Scientist: The site on endoribonuclease YbeY from Actinomycetota mixes acidic side chains with exposed nonpolar ones, so a binder has to cover greasy surface without stranding charges away from water.

The target sequence is: MTLTCENETSYQIDLEALKAQAEFLFTALQLHADTELSITLVSSADMEELHLEWMQEPGATDILSFPMDELRPSSDPQPGILGDIAICPEFVEADPDRAGMAMTQRMEFLLVHGMLHLIGYDHATEDEYDAMFAFQDELLQQWQGARSAVGGARD

The starting design, an 82-residue minibinder, is: RRRWRDRILARQVGREVLRAYLRERGGDDDDPRARRLRSAERRYDEERDRYYYVLSFRDGDREVEVYAYYEGDRLVTEVYER

Modelled complex:
């Protein structure tokens, strides 16, 4: 109910899978179940405008994360607004750095990455890079295990 | 459709306005829910040919509404308490 996922592009992306992953990550990141999050898939043109206007950087990118209440993992979490995520599937598909990965895997990676940024992770330094990507890998493996146990009939 | 973009931008402007308001008060509240944005909208002013923002939040018993717009890179605000 407080989690929305919208596709403003012509790309075929399983929005229910993205929502399921986000809900899994709320639990894994010890966030309140009523945490607000908005995920929007956007065109390269729209991403380029957003990237330039808010970040003063030219060109589209794969993902932008916009934190709100600066929520953090907690044993007694409080509800709040985690923020907004914009993903550009066209840019993701064309990205050579992830060549050889299926589009589904690329989207799963980006969602974990985006949500870690929303709770304050960064990779501006080498130590931050190592810590973030190690945790990202762990979360991604946990999600992939969880969806394989449930989604076998569709695969 | 631009509604998602207006929402993102309005929320980010509102977050900045709220942070600035709280810094000016010198607040040190431990209740994170007492410091959250209640609403944020991006609107277009046809007369001035520019976007502006209407944000709201609570400050104790008061409702606070802020109108904001950019002059170049500077965010200009006008605060109303009800």
């Amino acid at each position: 109910m407080t989690l929305t996922c919208e596709n403003e592009t012509s790309y075929q992306i399983d929005l229910e899978a993205l929502k399921a992953q986000a809900e899994f990550l709320f639990t894994a990141l010890q966030l309140h179940a009523d945490t607000e999050l908005s995920i929007t898939l956007v065109s390269s043109a729209d991403m380029e405008e957003l990237h330039l206007e808010w970040m003063q950087e030219p060109g589209a990118t794969d993902i932008l994360s916009f934190p709100m209440d600066e929520l953090r993992p907690s044993s007694d979490p409080q509800p709040g607004i985690l923020g907004d995520i914009a993903i550009c599937p066209e840019f993701v598909e064309a990205d050579p750095d992830r060549a050889g990965m299926a589009m589904t895997q690329r989207m799963e990676f980006l969602l974990v990455h985006g949500m870690l940024h929303l709770i304050g992770y960064d990779h501006a330094t080498e130590d931050e890079y190592d810590a973030m990507f190690a945790f990202q890998d762990e979360l991604l493996q946990q999600w992939q295990g969880a969806r394989s146990a449930v989604g076998g009939a569709r695969d | 459709r631009r509604r998602w973009r207006d929402r993102i931008l309005a929320r980010q402007v509102g977050r900045e306005v709220l942070r600035a308001y709280l810094r000016e008060r010198g607040g040190d509240d431990d209740d994170p829910r007492a410091r959250r944005l209640r609403s944020a909208e991006r609107r277009y002013d046809e007369e001035r040919d520019r976007y502006y923002y209407v944000l709201s939040f609570r400050d104790g018993d008061r409702e606070v509404e802020v109108y904001a717009y950019y002059e170049g890179d500077r965010l200009v605000t006008e605060v109303y308490e009800r």

Colleague: All structures and outcomes here are computed rather than measured, with each effect drawn from a comparison of predicted interfaces.

Scientist: In the binder's first helix, R7 hydrogen-bonds to target S38 and pairs with D84, while Q12 rests against target W54 and F66 and bonds to the P67 backbone. Do R7Y and Q12R together reduce predicted affinity?

Colleague: Yes, they reduce it sharply. The design has no reliable bound position, so its contacts can't tell us which mutation is responsible. The starting design stays.

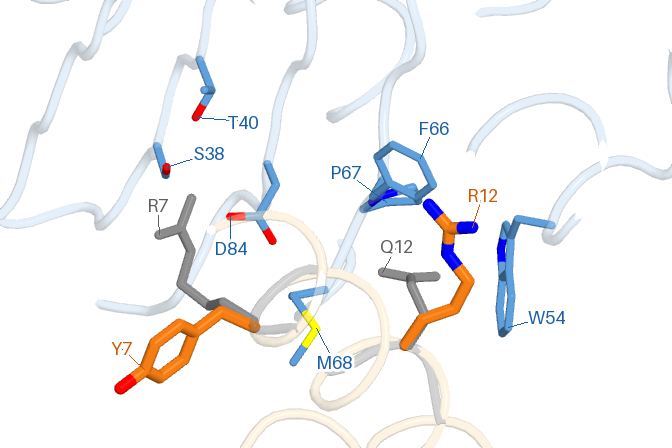
R7Y and Q12R are overlaid on the earlier pose, with old side chains gray, new ones orange, and target residues including S38, W54, F66 and D84 blue. Only one of the repeated predictions is pictured each time, with dashes for its possible hydrogen bonds; the text follows the consensus of the predictions, so the two can differ.

Scientist: Binder R15 lies against target P67 and M68, bonds to both backbones and pairs with E70. Binder P32, in a loop, has no stable contact. With R15K and P32F, is binding predicted to be less or more avid?

Colleague: More avid, and both mutations carry forward. K15 keeps the salt bridge to target E70, the P67 bond and the M68 packing, while F32 grazes M68. Either mutation might improve the fit around that target loop.

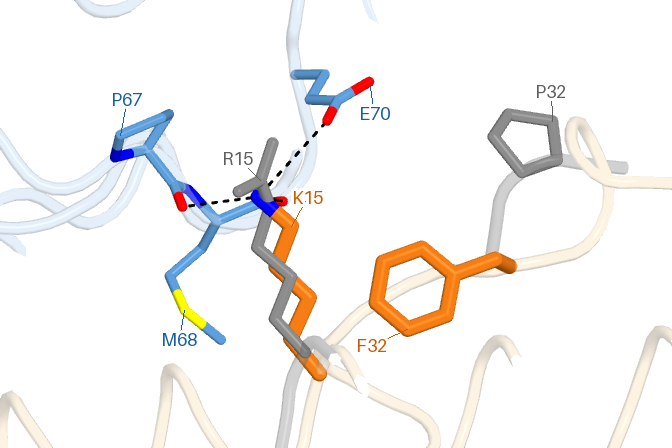
R15K and P32F are shown with target P67, M68 and E70.

Scientist: Binder loop residue R35 brushes target D69 and I81. Would the R35Y design bind any differently from the best design so far?

Colleague: Yes, more weakly in the prediction, so R35 stays. Y35 only skims target D69. Binder L37 gains packing against target M68 and I81, but binder R19 and R42 lose their salt bridges to target E70 and E53, which may outweigh that.

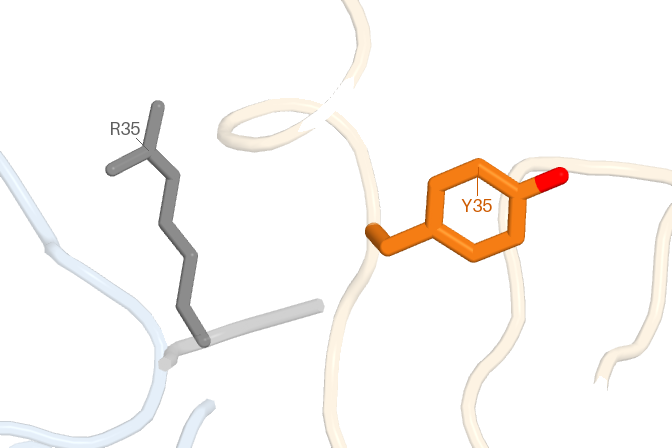
R35Y is shown with the old binder overlaid on the new pose and no target residue near enough to draw.

Scientist: Judge R7Y alone, replacing the arginine that reaches target S38 and D84. Does predicted binding drop?

Colleague: No, it holds about steady, and R7 is retained. Y7 hardly reaches target D84, so the arginine's polar contacts seem dispensable. That casts suspicion on Q12R in the earlier pair, though it isn't tested alone.

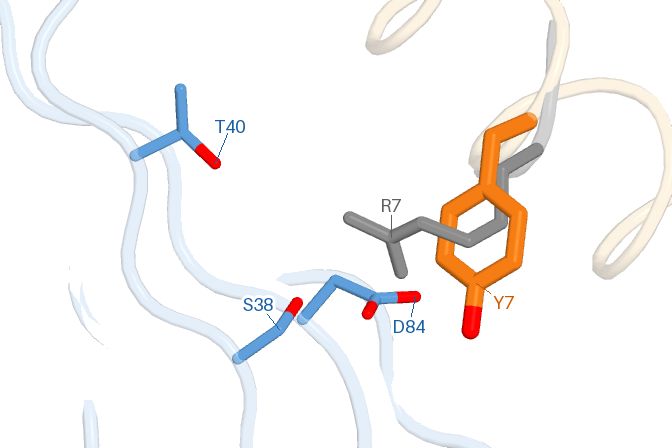
R7Y is shown with target S38, T40 and D84.

Scientist: R42, on the binder's first strand, forms a salt bridge with target E53. Does R42Y improve binding, or is it a liability?

Colleague: It's a predicted liability and is dropped. Y42 finds no lasting partner, so the likely cost is the lost charge pair with the target's acidic helix.

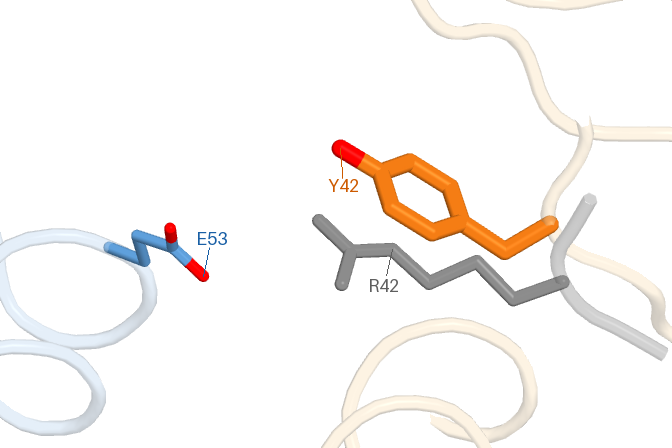
R42Y is shown with target E53.

Scientist: I8, in the binder's first helix, sits against target F66 and D84. Does I8Y compromise recognition?

Colleague: Yes, predicted recognition is severely compromised, so I8 stays. No dependable binding arrangement emerges. My inference is that a space suited to compact, nonpolar isoleucine can't take a large ring with a hydroxyl.

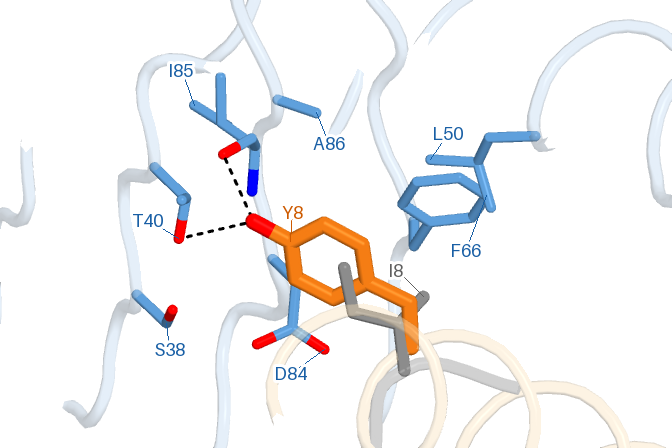
I8Y is shown with target residues including T40, L50, F66 and D84.

Scientist: E16, further along that helix, has no consistent target contact. Does E16Q reduce affinity?

Colleague: No, it raises predicted affinity and joins the best design so far. Q16 still has no regular partner, but binder F32 now settles against target M68. Removing a negative charge near an acidic target may help, although direct contacts at this position don't explain the gain.

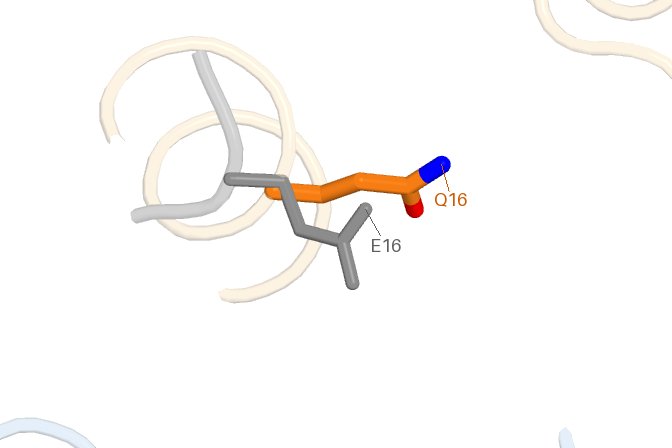
E16Q is shown with no target residue close enough to draw.

Scientist: The binder's helix residue R11 lies against target M68 and pairs with D84, while its R35 now grazes target P79. With R11T and R35I, is binding less or more avid?

Colleague: Less avid, as modelled, so neither is kept. T11 retains target M68 but loses D84, and I35 brushes target D69. The binder shifts, gaining contacts elsewhere while its V13 leaves target W54. The lost salt bridge may matter, but the two mutations' effects can't be separated.

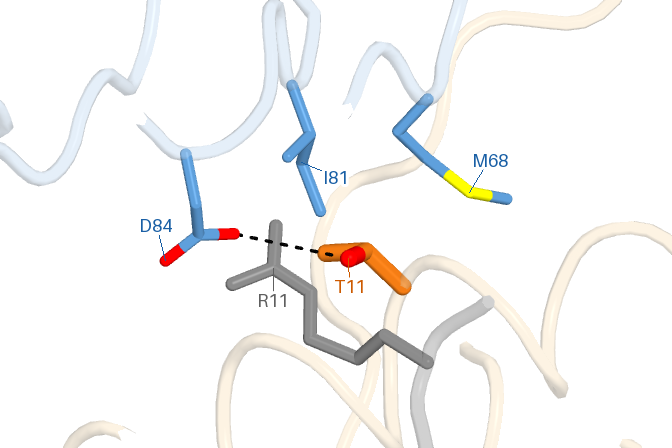
R11T is shown with target M68, I81 and D84.

Scientist: Binder R5, early in the first helix, lies along target E49 and L50, forming a salt bridge with E49. Would R5Y make it bind any differently?

Colleague: Yes, it's predicted to bind more strongly, and Y5 carries forward. The tyrosine covers target E49, L50 and E53, and hydrogen-bonds to E53 and the E49 backbone. Binder L9 also gains contact with target E53. A broad ring with a polar tip seems to suit this helix face better than a flexible charge.

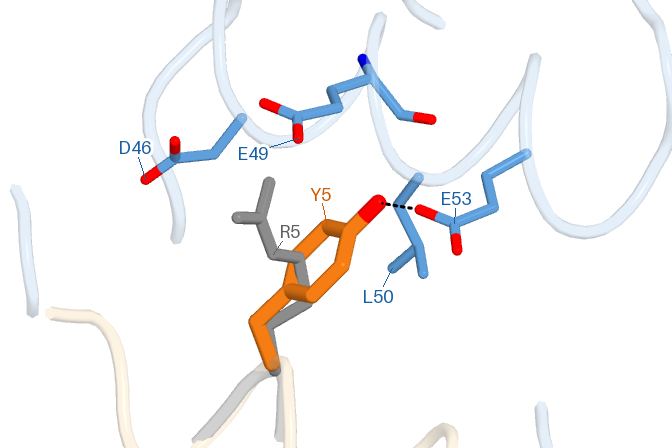
R5Y is shown with target D46, E49, L50 and E53.

Scientist: Then judge Y5T, which replaces that ring over target E49, L50 and E53 but still offers a hydroxyl. Does binding drop?

Colleague: Yes, computed binding drops, so Y5 stays. T5 touches only target L50, and binder R2 loses its salt bridges to target D46 and E49. Threonine is probably too short to place its hydroxyl where tyrosine does.

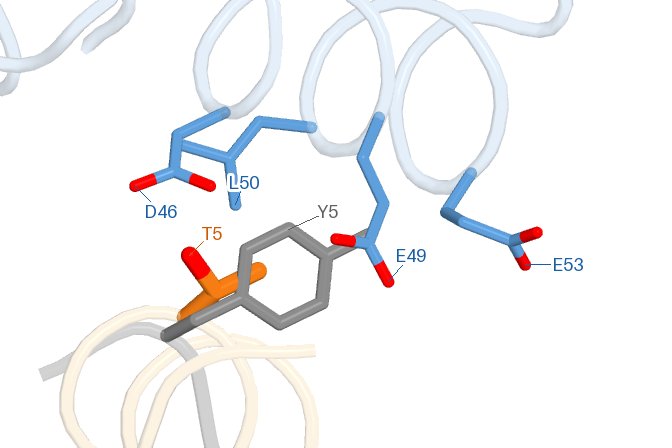
Y5T is shown with target D46, E49, L50 and E53.

Scientist: Y53, on the binder's second strand, makes only glancing contact with target E53. Is Y53L an improvement or a liability?

Colleague: A large predicted liability, and it's discarded. L53 has no persistent target contact. Despite some gains elsewhere, binder Y5 loses its packing with target E53 and its bond to the E49 backbone, and binder L9 leaves target L50. Perhaps Y53 braces the binding helix, since its own contact hardly explains so large an effect.

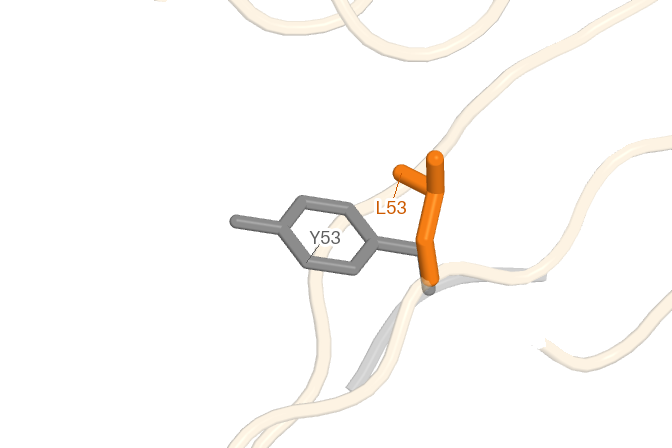
Y53L is shown with the old binder overlaid on the new pose and no target residue within drawing range.

Scientist: Back at binder Y5, with its packing and hydrogen bonds around target E49 and E53, does Y5L compromise recognition?

Colleague: Yes, modelled recognition suffers, and tyrosine remains. L5 contacts only target E49, and binder V13 loses target W54. Nonpolar bulk alone appears insufficient, as leucine lacks both the ring's breadth and its hydroxyl.

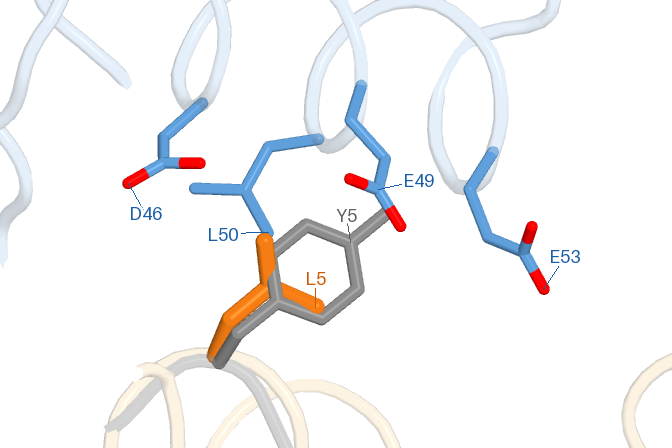
Y5L is shown with target D46, E49, L50 and E53.

Scientist: Binder R2, in the loop before the first helix, forms salt bridges with target D46 and E49. Does R2L reduce affinity?

Colleague: Yes, it reduces expected affinity, so R2 stays. L2 has no firm contact, and binder Y5 loses its hydrogen bonds to the target. Binder R3 pairs with target E49 instead, apparently without making up the loss. R2's charge probably helps anchor this end of the helix.

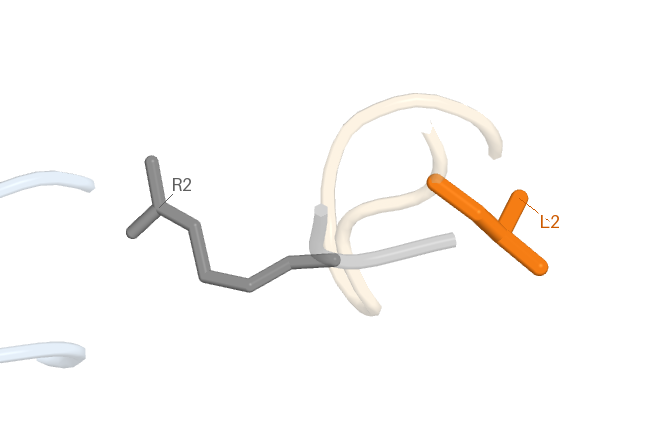
R2L is shown with the old binder overlaid on the new pose and no target residue near enough to include.

Scientist: Binder W4, at the start of that helix, spreads across target E8, T40, V42 and D46. Does the W4T design bind less or more avidly?

Colleague: Less avidly, by prediction, and it isn't kept. T4 touches target T40 and hydrogen-bonds to E8, but gives up V42 and D46, and binder Y5 again loses its hydrogen bonds. The small side chain likely leaves too much of this patch uncovered.

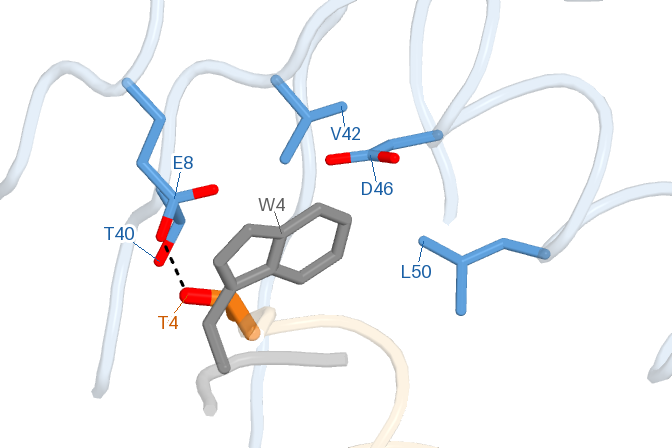
W4T is shown with target E8, T40, V42, D46 and L50.

Scientist: Would W4Y, putting a different aromatic ring on that same patch, leave binding any different?

Colleague: Yes, it's predicted to be weaker, so W4 stays. Y4 still covers target E8, T40 and V42 and hydrogen-bonds to D46. However, binder R2 loses its packing against target D46, and binder Y5 loses its hydrogen bonds. Tryptophan's larger ring may also position its neighbours.

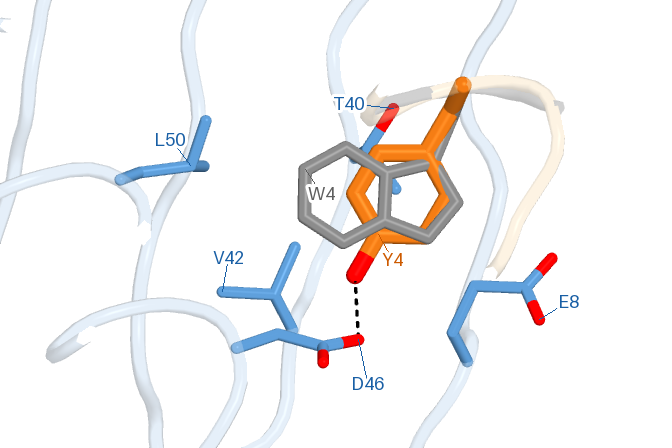
W4Y is shown with target E8, T40, V42, D46 and L50.

Scientist: Binder R7 now has just its salt bridge to target D84. Does R7F improve binding, or is it a liability?

Colleague: Neither; it's about neutral in the prediction, and R7 remains. F7 merely skims target D84. As with tyrosine, the bridge seems expendable, perhaps because binder R11 also pairs with that aspartate.

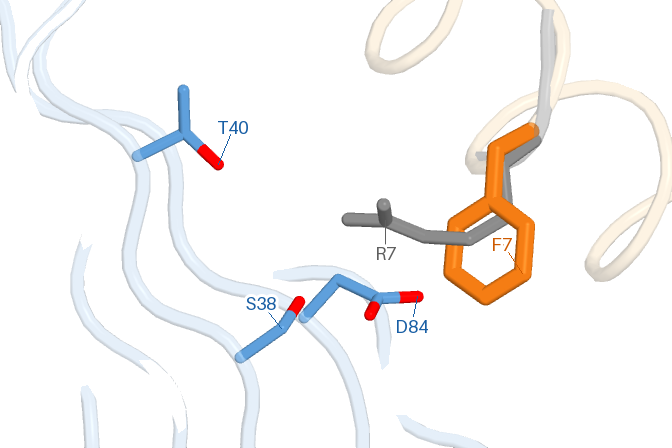
R7F is shown with target S38, T40 and D84.

Scientist: Binder Y5 covers target E49, L50 and E53, while binder K15 bonds to the target's P67 and M68 backbones and pairs with E70. Do Y5R and K15R, restoring both original arginines, compromise recognition?

Colleague: Yes, predicted recognition is greatly compromised, and neither is adopted. R5 forms salt bridges with target E49 and E53, and R15 keeps lysine's contacts. But the binder's F32, A34 and R35 lose contacts with target M68, I81 and E36, respectively. Losing tyrosine probably contributes, given R5Y's effect alone, while K15R's share is uncertain.

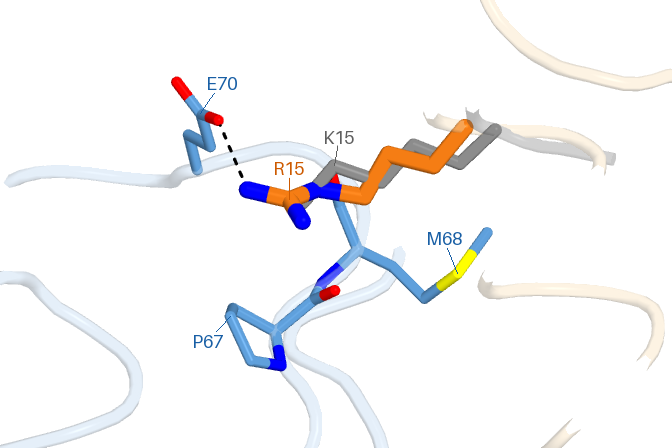
K15R is shown with target P67, M68 and E70.

Scientist: Which design is best overall?

Colleague: The one carrying R5Y, R15K, E16Q and P32F. Its interface is confidently modelled, and its predicted binding is far better than the starting design's.

Its sequence is: RRRWYDRILARQVGKQVLRAYLRERGGDDDDFRARRLRSAERRYDEERDRYYYVLSFRDGDREVEVYAYYEGDRLVTEVYER

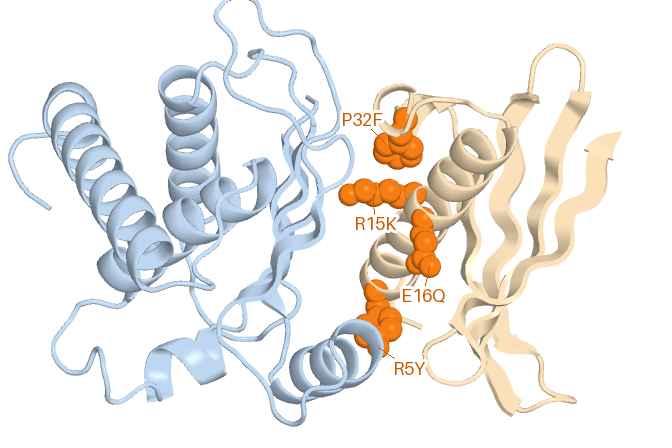
The whole final complex is shown with the target pale blue, the binder pale orange and the side chains that differ from the start as orange spheres.

Scientist: So what does this target want from a binder?

Colleague: The predictions favor a helix with closely fitted packing and well-placed positive charges. The binder's packing comes from tryptophan at position 4 over target T40 and V42, tyrosine at 5 across target E49, L50 and E53, and compact isoleucine at 8 against target F66. Binder L9, Q12 and V13 cover target W54, though none is tested alone.

Around that core, they favor binder arginines at 2, for target D46 and E49, and at 42, for target E53, along with arginine at 35 and possibly 11. Neutral glutamine is preferred to glutamate at binder position 16, and K15 and F32 are favored as a pair near target M68. Binder position 7 tolerates aromatic rings.

They argue against shrinking binder W4 or Y5, putting tyrosine at 8, or swapping binder Y53 for leucine, however peripheral it looks. Nor do they reward every salt bridge: at binder position 5, a ring that packs and hydrogen-bonds does better than arginine, even among the target's glutamates.